Nanobody design against an Actinomycetota uracil-DNA glycosylase

The target is uracil-DNA glycosylase from Actinomycetota, a repair enzyme that removes uracil from DNA. The site is a largely hydrophobic surface formed by a loop near its C-terminus and the neighbouring helices and loops.

Target sequence: MNHPIFAGVHPSWNEVLEPLNESIIGIYESISHSDFIPKTDRILAPLHYPLDEIKVVIVGQDPYPNPEYADGFAFSVREEVAPFPASLINIFKELESDLGIALPSSGNLERWSAQGVMLINRTLTTTPGESHAHQRSGWLEITASIIGEVASRGVVGILWGGNAHQLADLFDESSVIKSAHPSPLSAYRGFFGSRPFSRANEVLINRGVTPILW

Starting nanobody (VHH): QVQLQESGGGLVQAGGSLRLSCAASGQTSSIIAMGWFRQAPGKEREFVALIDLGNGITYYADSVQGRFTISRDNAETTVYLQMNSLKPEDTAVYYCAAQAPGVSPGRAGRTYWGQGTQVTVSS

A model of the two together, with the target as the first chain:
Amino acid sequence: MNHPIFAGVHPSWNEVLEPLNESIIGIYESISHSDFIPKTDRILAPLHYPLDEIKVVIVGQDPYPNPEYADGFAFSVREEVAPFPASLINIFKELESDLGIALPSSGNLERWSAQGVMLINRTLTTTPGESHAHQRSGWLEITASIIGEVASRGVVGILWGGNAHQLADLFDESSVIKSAHPSPLSAYRGFFGSRPFSRANEVLINRGVTPILW
Amino acid sequence: QVQLQESGGGLVQAGGSLRLSCAASGQTSSIIAMGWFRQAPGKEREFVALIDLGNGITYYADSVQGRFTISRDNAETTVYLQMNSLKPEDTAVYYCAAQAPGVSPGRAGRTYWGQGTQVTVSS
């Protein structure tokens, strides 16, 4: 695959992406006539890591609308970003309460990706300054196919909020961890106290798999 | 680049105790966690215990929770597995493992393995 959108994609994804290739290029061509985020070579950043080493999937909605934040991974921000977006603050508060670890000094979550945590948005692009601008661009079908392939391998799915919960049937029932979304609008209604990090590790450990060092 | 040297295995009666140790050498500054896996005859290798070398948080398989304790030497990259109240089903080859993060784009973390030490629990 020679199109710039596939730059950096790990070869383990080639069979998954072959039937999606024309659709992905078509979506890109339709959105690239206007300003968009993240940059072209970051749109498929979650696929820069090996498919066969994924242990956990965390599903987001779409990129942060601030072009200085979005790095191609769901919820993650560029290393230099401070203060953190509100959802990420709440993720880190739950991390501290769940595992007893110190609050991270960086909002960049690539250290989770390096351990087999796939951080993927349902919609892979948006317009700068506009949340959800590309919801109807065709990304939902693409990411459902990608997440479905990962889920068929028995990985743990962390599903936050109603939109992500629609994907629950793609995962084995014992592999799904559902709760409210970490947004300030919903976090007090079931995200805080949901313990998604320790629960994911309990599933991994019960399968003889190395836990994630969150 | 990382070598793991295990010791402490052997034969013990049920209800007894053993202490395993694993010393890491080489490029140990890249290691973020160390721990133990085991493989009984005819079974797949399974997780036993792990310690995060950065924050000291420990993880245990349900089958060993409350009986085994993983700990570390503050001065060196060495971990210990104290195994109490041993049962015949704990009989296995125990492998030390060390985890390092991915050091290049698109590569997940790597696990280094020791050669294994036999633990046999007789009834």

All structures and outcomes here are computed predictions, not measurements. Residues are numbered sequentially along each chain, not by an antibody scheme.

At the start, binder I32 and A33 (CDR1) and D52 (CDR2) gather around target L213. Also in CDR2, L50 meets target P211, I57 meets target I101, and Y59 spans target I205, P211 and L213. Framework F47 rests on target I205, G208 and P211, and G109 (CDR3) makes a backbone hydrogen bond with target A114. Each candidate is built on and compared with the best design so far, called the template.

1. Applied to the starting design, G102->A with G109->V in CDR3 is predicted to favor binding strongly. V109 keeps the backbone hydrogen bond with target A114 and adds packing against it, while A102 has no lasting contact. Binder F47 gains a backbone hydrogen bond with target G208. Valine plausibly fills space that glycine leaves empty, though neither mutation is tested alone. This becomes the template.

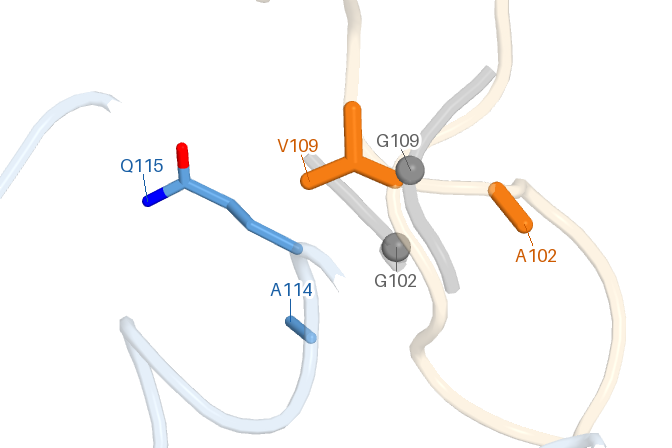
G109->V and G102->A by target A114 and Q115, with old side chains gray, new ones orange and target residues blue. The close-ups each come from a single predicted structure, whose polar contacts are dashed; the description keeps to bonds found in a majority of the models.

2. Bottom line on A33->K in CDR1 and N55->I in CDR2: much poorer predicted binding. In the template, A33 grazes target L213 and N55 grazes target I101, but the candidate cannot be placed reliably. A long, charged lysine may fit badly beside the leucine.

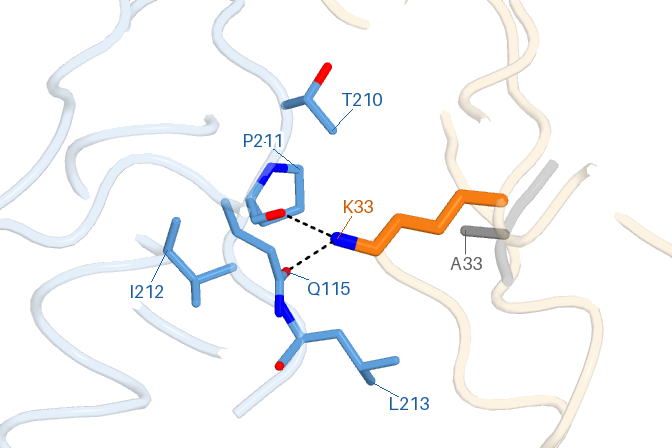
A33->K near target Q115, P211 and L213.

3. The I32->V, N55->A and R107->Y variant is expected to be far less able to bind the target. The shorter V32 only brushes target L213, and binder Y59 also loses its packing there. Binder positions 55 and 107 (CDR3) stay marginal, so thinner coverage of the leucine is a likely cost.

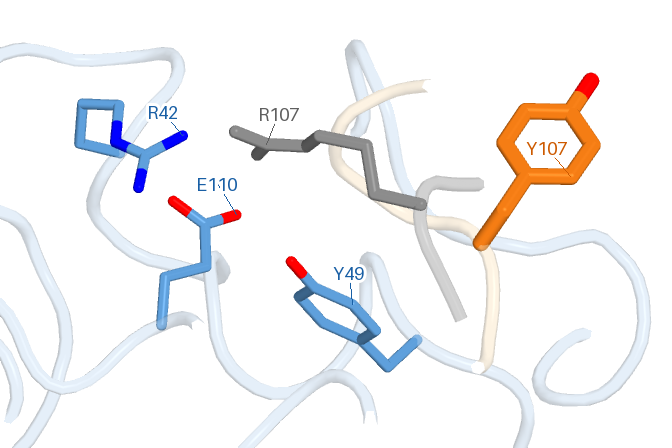
R107->Y near target R42, Y49 and E110.

4. Following A33->G in CDR1 and P101->L and A108->R in CDR3, the modelled complex is more stable. Where A108 only skims the surface, R108 lies along target Y49 and P50 and forms a salt bridge with target E53, apparently using both its length and its charge. Binder G33 and L101 make only faint contact. Binder L50 gains target L213, while F47 loses its backbone hydrogen bond. All three mutations enter the template.

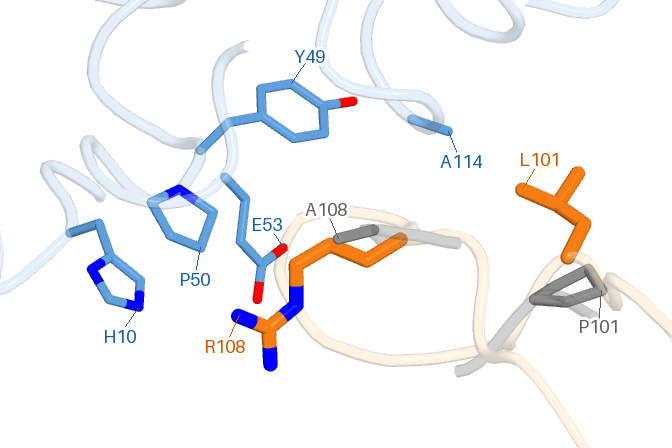
A108->R and P101->L with target Y49, P50, E53 and A114.

5. Applied to the template, G33->S with Y59->H is predicted to disfavor binding strongly. S33 now presses on target L213, but binder L50 loses that contact, and H59 keeps only target I205 and P211. A small polar side chain seems a poor substitute for the lost packing on the leucine.

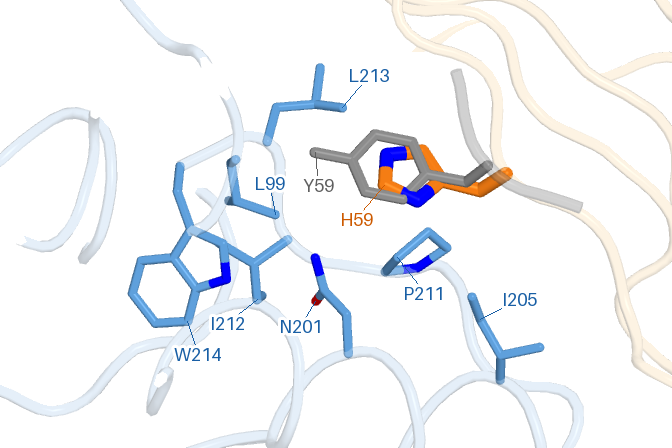
Y59->H beside target I205, P211 and L213.

6. For I32->V with D52->L, the bottom line is much poorer predicted binding. In the template both positions contact target L213, and I32 also reaches target Q115. The candidate has no dependable bound arrangement, which suggests that shape or polarity matters here as well as hydrophobicity.

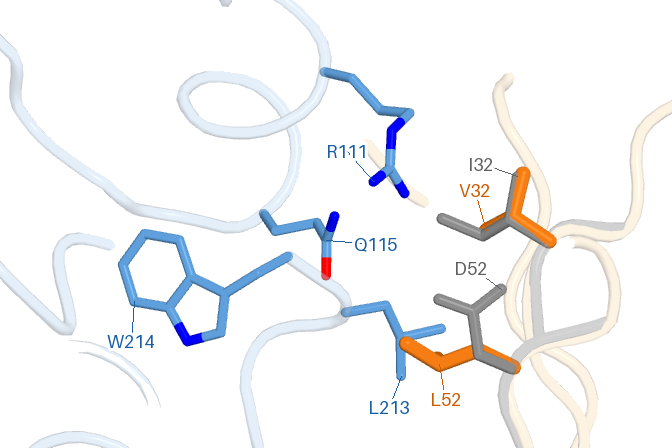
I32->V and D52->L laid onto the template's pose, near target R111, Q115 and L213.

7. The L50->V, Y59->G and L101->V variant is predicted to leave the nanobody far less able to bind. No reliable complex emerges. Binder L101 is peripheral, but L50 and Y59 together cover target I205, P211 and L213, so trimming both probably strips away too much hydrophobic surface.

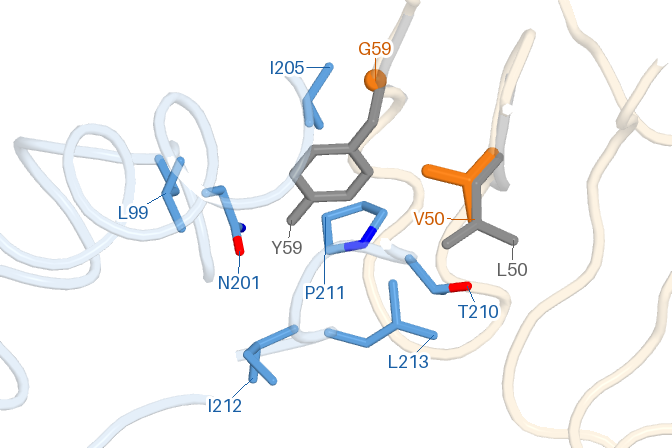
L50->V and Y59->G laid onto the template's pose, by target I205, P211 and L213.

8. Following G54->D in CDR2 and V109->A, the modelled complex is about equally stable. Binder position 54, previously without a steady partner, forms a salt bridge with target R111, which binder L101 now also contacts. A109 keeps its hydrogen bond and packing with target A114 but loses target Q115. Gain and loss may cancel, and the template is unchanged.

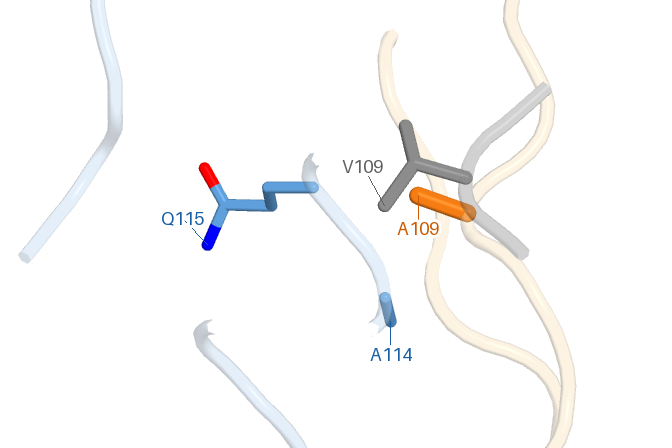
V109->A beside target A114 and Q115.

9. Applied together, D52->M and R108->F are computed to disfavor binding heavily. They replace the aspartate beside target L213 and the arginine paired with target E53, and the nanobody's placement becomes uncertain. Phenylalanine cannot form that salt bridge, but either mutation could be responsible.

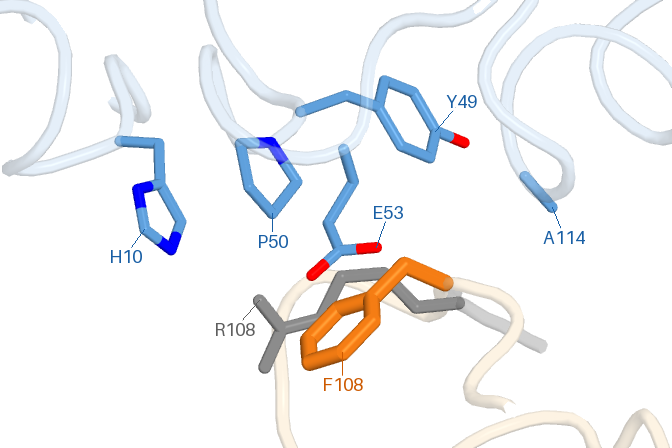
R108->F near target Y49, P50 and E53.

10. Bottom line on D52->Y, G106->F and R107->Y: much weaker predicted binding. Y52 stays on target L213 and hydrogen-bonds to target R111. Y107, replacing a loosely engaged arginine, bonds to target Y49 and E79 and lies against target N108, E110 and R111. Binder Y59 gains target N201. However, F106 (CDR3) loses the glycine's backbone bond to target Y49, and binder R108 leaves target Y49, P50 and E53. The new contacts apparently do not repay the rearrangement.

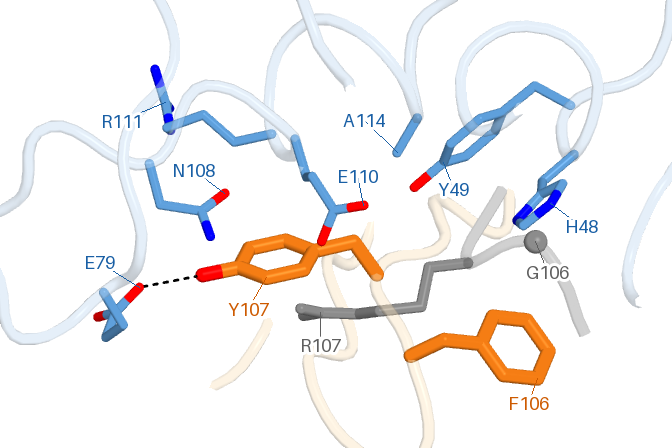
R107->Y and G106->F with target Y49, E79, N108, E110 and R111.

11. The I32->V and R107->F variant is expected to be less able to bind. V32 loses target Q115 and most of its contact with target L213. F107 settles against target E110 and R111, with a backbone hydrogen bond to target Y49, while binder R108 loses its packing and salt bridge. An aromatic at binder position 107 seems to engage at its neighbour's expense.

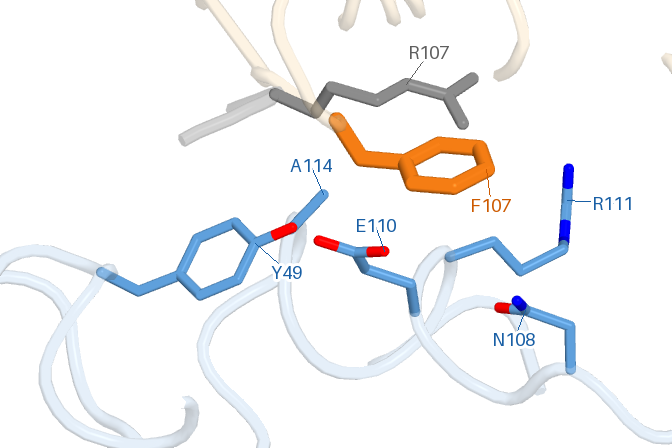
R107->F by target Y49, E110 and R111.

12. Following Y59->V and R108->K, the predicted stability of the complex is about the same. V59 keeps target P211 but no longer reaches target I205 or L213. K108 loses target Y49 yet retains target P50 and the salt bridge with target E53. Preserving hydrophobicity at one position and charge at the other appears sufficient. The template stays.

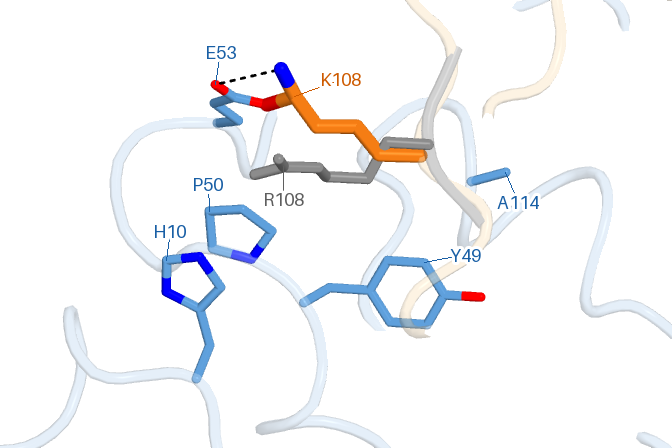
R108->K beside target Y49, P50 and E53.

13. Applied to the template, I32->L, D52->N and L101->S are predicted to disfavor binding. N52 still contacts target L213, but L32 only grazes it and loses target Q115, hinting that isoleucine's branching matters. S101 has no steady partner. Binder Y59 slips off target L213 and binder R108 off target Y49, although binder Q99 gains target T210.

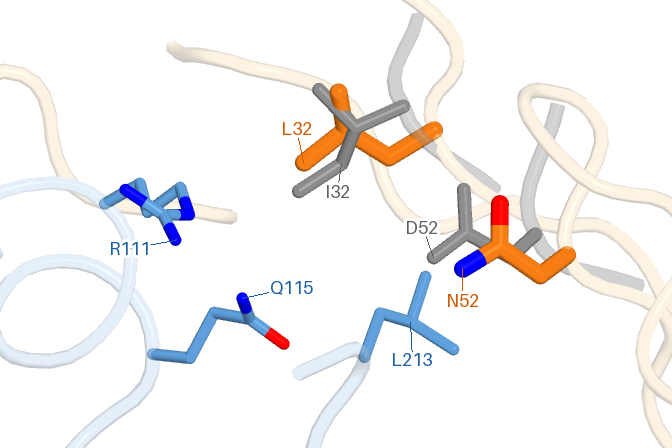
D52->N and I32->L with target R111, Q115 and L213.

14. The bottom line for G33->R, Y59->R and G106->A is far poorer predicted binding. The candidate finds no trustworthy placement. Bulky, charged arginines probably suit the hydrophobic surface around target L213 badly, and alanine may disturb the backbone bond from binder G106 to target Y49.

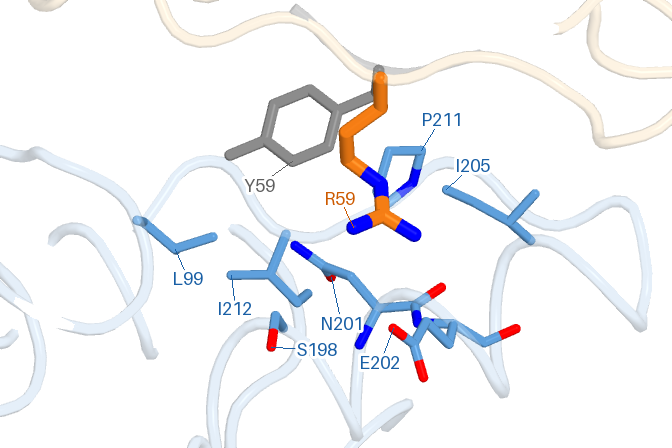
Y59->R laid onto the template's pose, near target N201, I205 and P211.

15. The R107->F and V109->T variant is expected to bind about as well as the template. F107 gains a backbone bond to target Y49 and packing on target N108, E110 and R111, while binder R108 again disengages. T109 still bonds to and touches target A114 but loses target Q115, and binder Y59 gains target N201. This even trade suggests that I32->V is the liability in candidate 11. Neither mutation is kept.

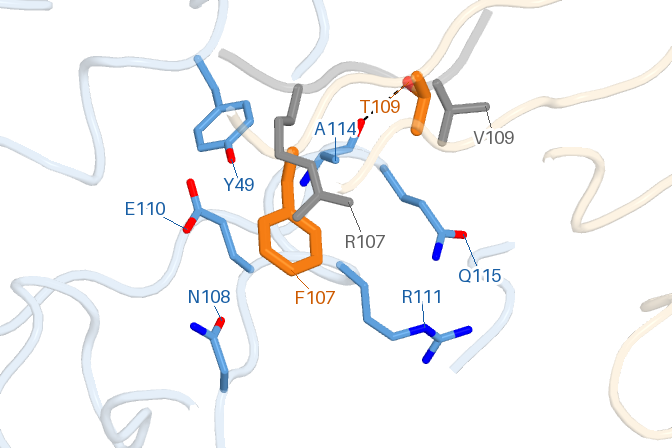
R107->F and V109->T with target Y49, E110, R111 and A114.

16. Following Y59->L and R108->L, the complex is computed to be about as stable as before. L59 holds only target P211. L108 keeps the packing on target Y49 and P50 without a salt bridge, so the pairing with target E53 appears dispensable here. The template is retained.

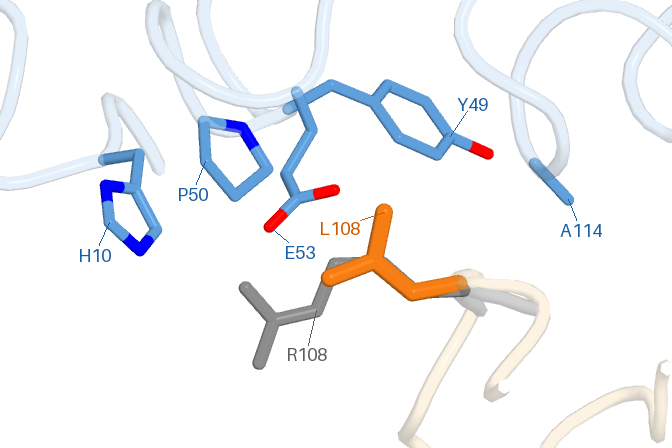
R108->L near target Y49, P50 and E53.

17. Applied to the template, G54->D with G106->I is predicted to favor binding. D54 again forms a salt bridge with target R111, this time with binder V109 intact. I106 trades a backbone hydrogen bond to target Y49 for packing against it, a natural fit for an aliphatic side chain and an aromatic ring. Binder Q99 gains target T210. Both mutations may contribute, and both enter the template.

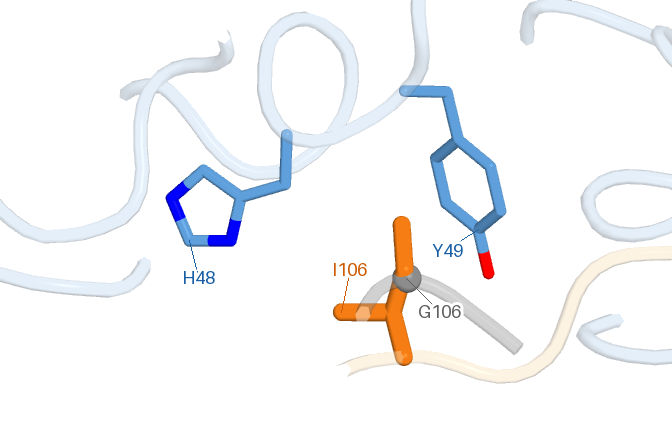
G106->I beside target H48 and Y49.

18. Bottom line on Q99->L and S104->P in CDR3: predicted binding is essentially unaffected. Binder L99 rests on target T210 as the glutamine does, and binder position 104 has no steady contact in either form. Neither mutation is carried forward.

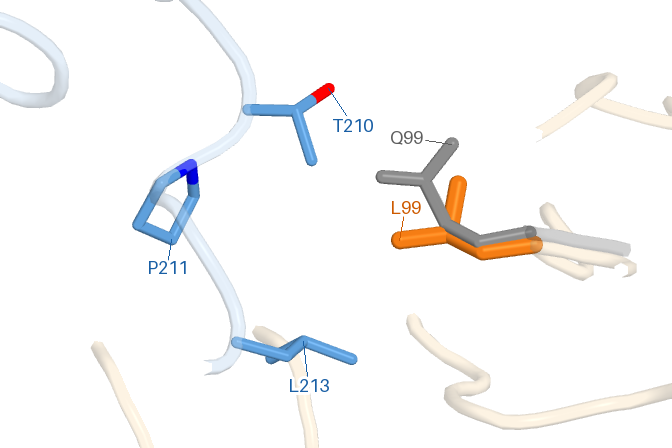
Q99->L near target T210, P211 and L213.

The best design is candidate 17, which carries A33->G, G54->D, P101->L, G102->A, G106->I, A108->R and G109->V. It is predicted to bind far better than the start, and its interface is modelled with confidence.

Final sequence: QVQLQESGGGLVQAGGSLRLSCAASGQTSSIIGMGWFRQAPGKEREFVALIDLDNGITYYADSVQGRFTISRDNAETTVYLQMNSLKPEDTAVYYCAAQALAVSPIRRVRTYWGQGTQVTVSS

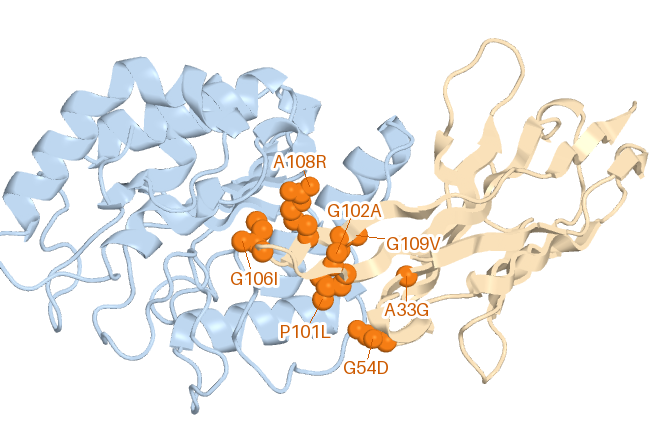
The whole final complex, with the target pale blue, the binder pale orange and side chains that differ from the start as orange spheres.

The predictions favor a closely fitted, mostly hydrophobic core over target I205, P211 and L213, supplied by binder I32, F47, L50 and Y59. F47 also makes a backbone bond with target G208. At the edges, binder F37 and Q99 cover target T210, and binder I57 covers target L99 and I101. Binder position 59 tolerates valine or leucine in the combinations tried.

Around that core they favor complementary charges: binder D52 and D54 against target R111, binder R107 against target E110, and binder R108 against target E53, although lysine or leucine also serves at 108. CDR3 does best with branched aliphatic residues, I106 on target Y49 and V109 on target A114 and Q115, with the backbone bond to A114 preserved.

The changes to avoid are inferred from combined mutations. Every candidate that replaces binder I32 or D52 is predicted to bind worse, as is every one with a residue larger than alanine at binder position 33, or with glycine, histidine or arginine at 59. Above all, the predictions favor adding contacts at the rim while leaving the packing around target P211 and L213 in place.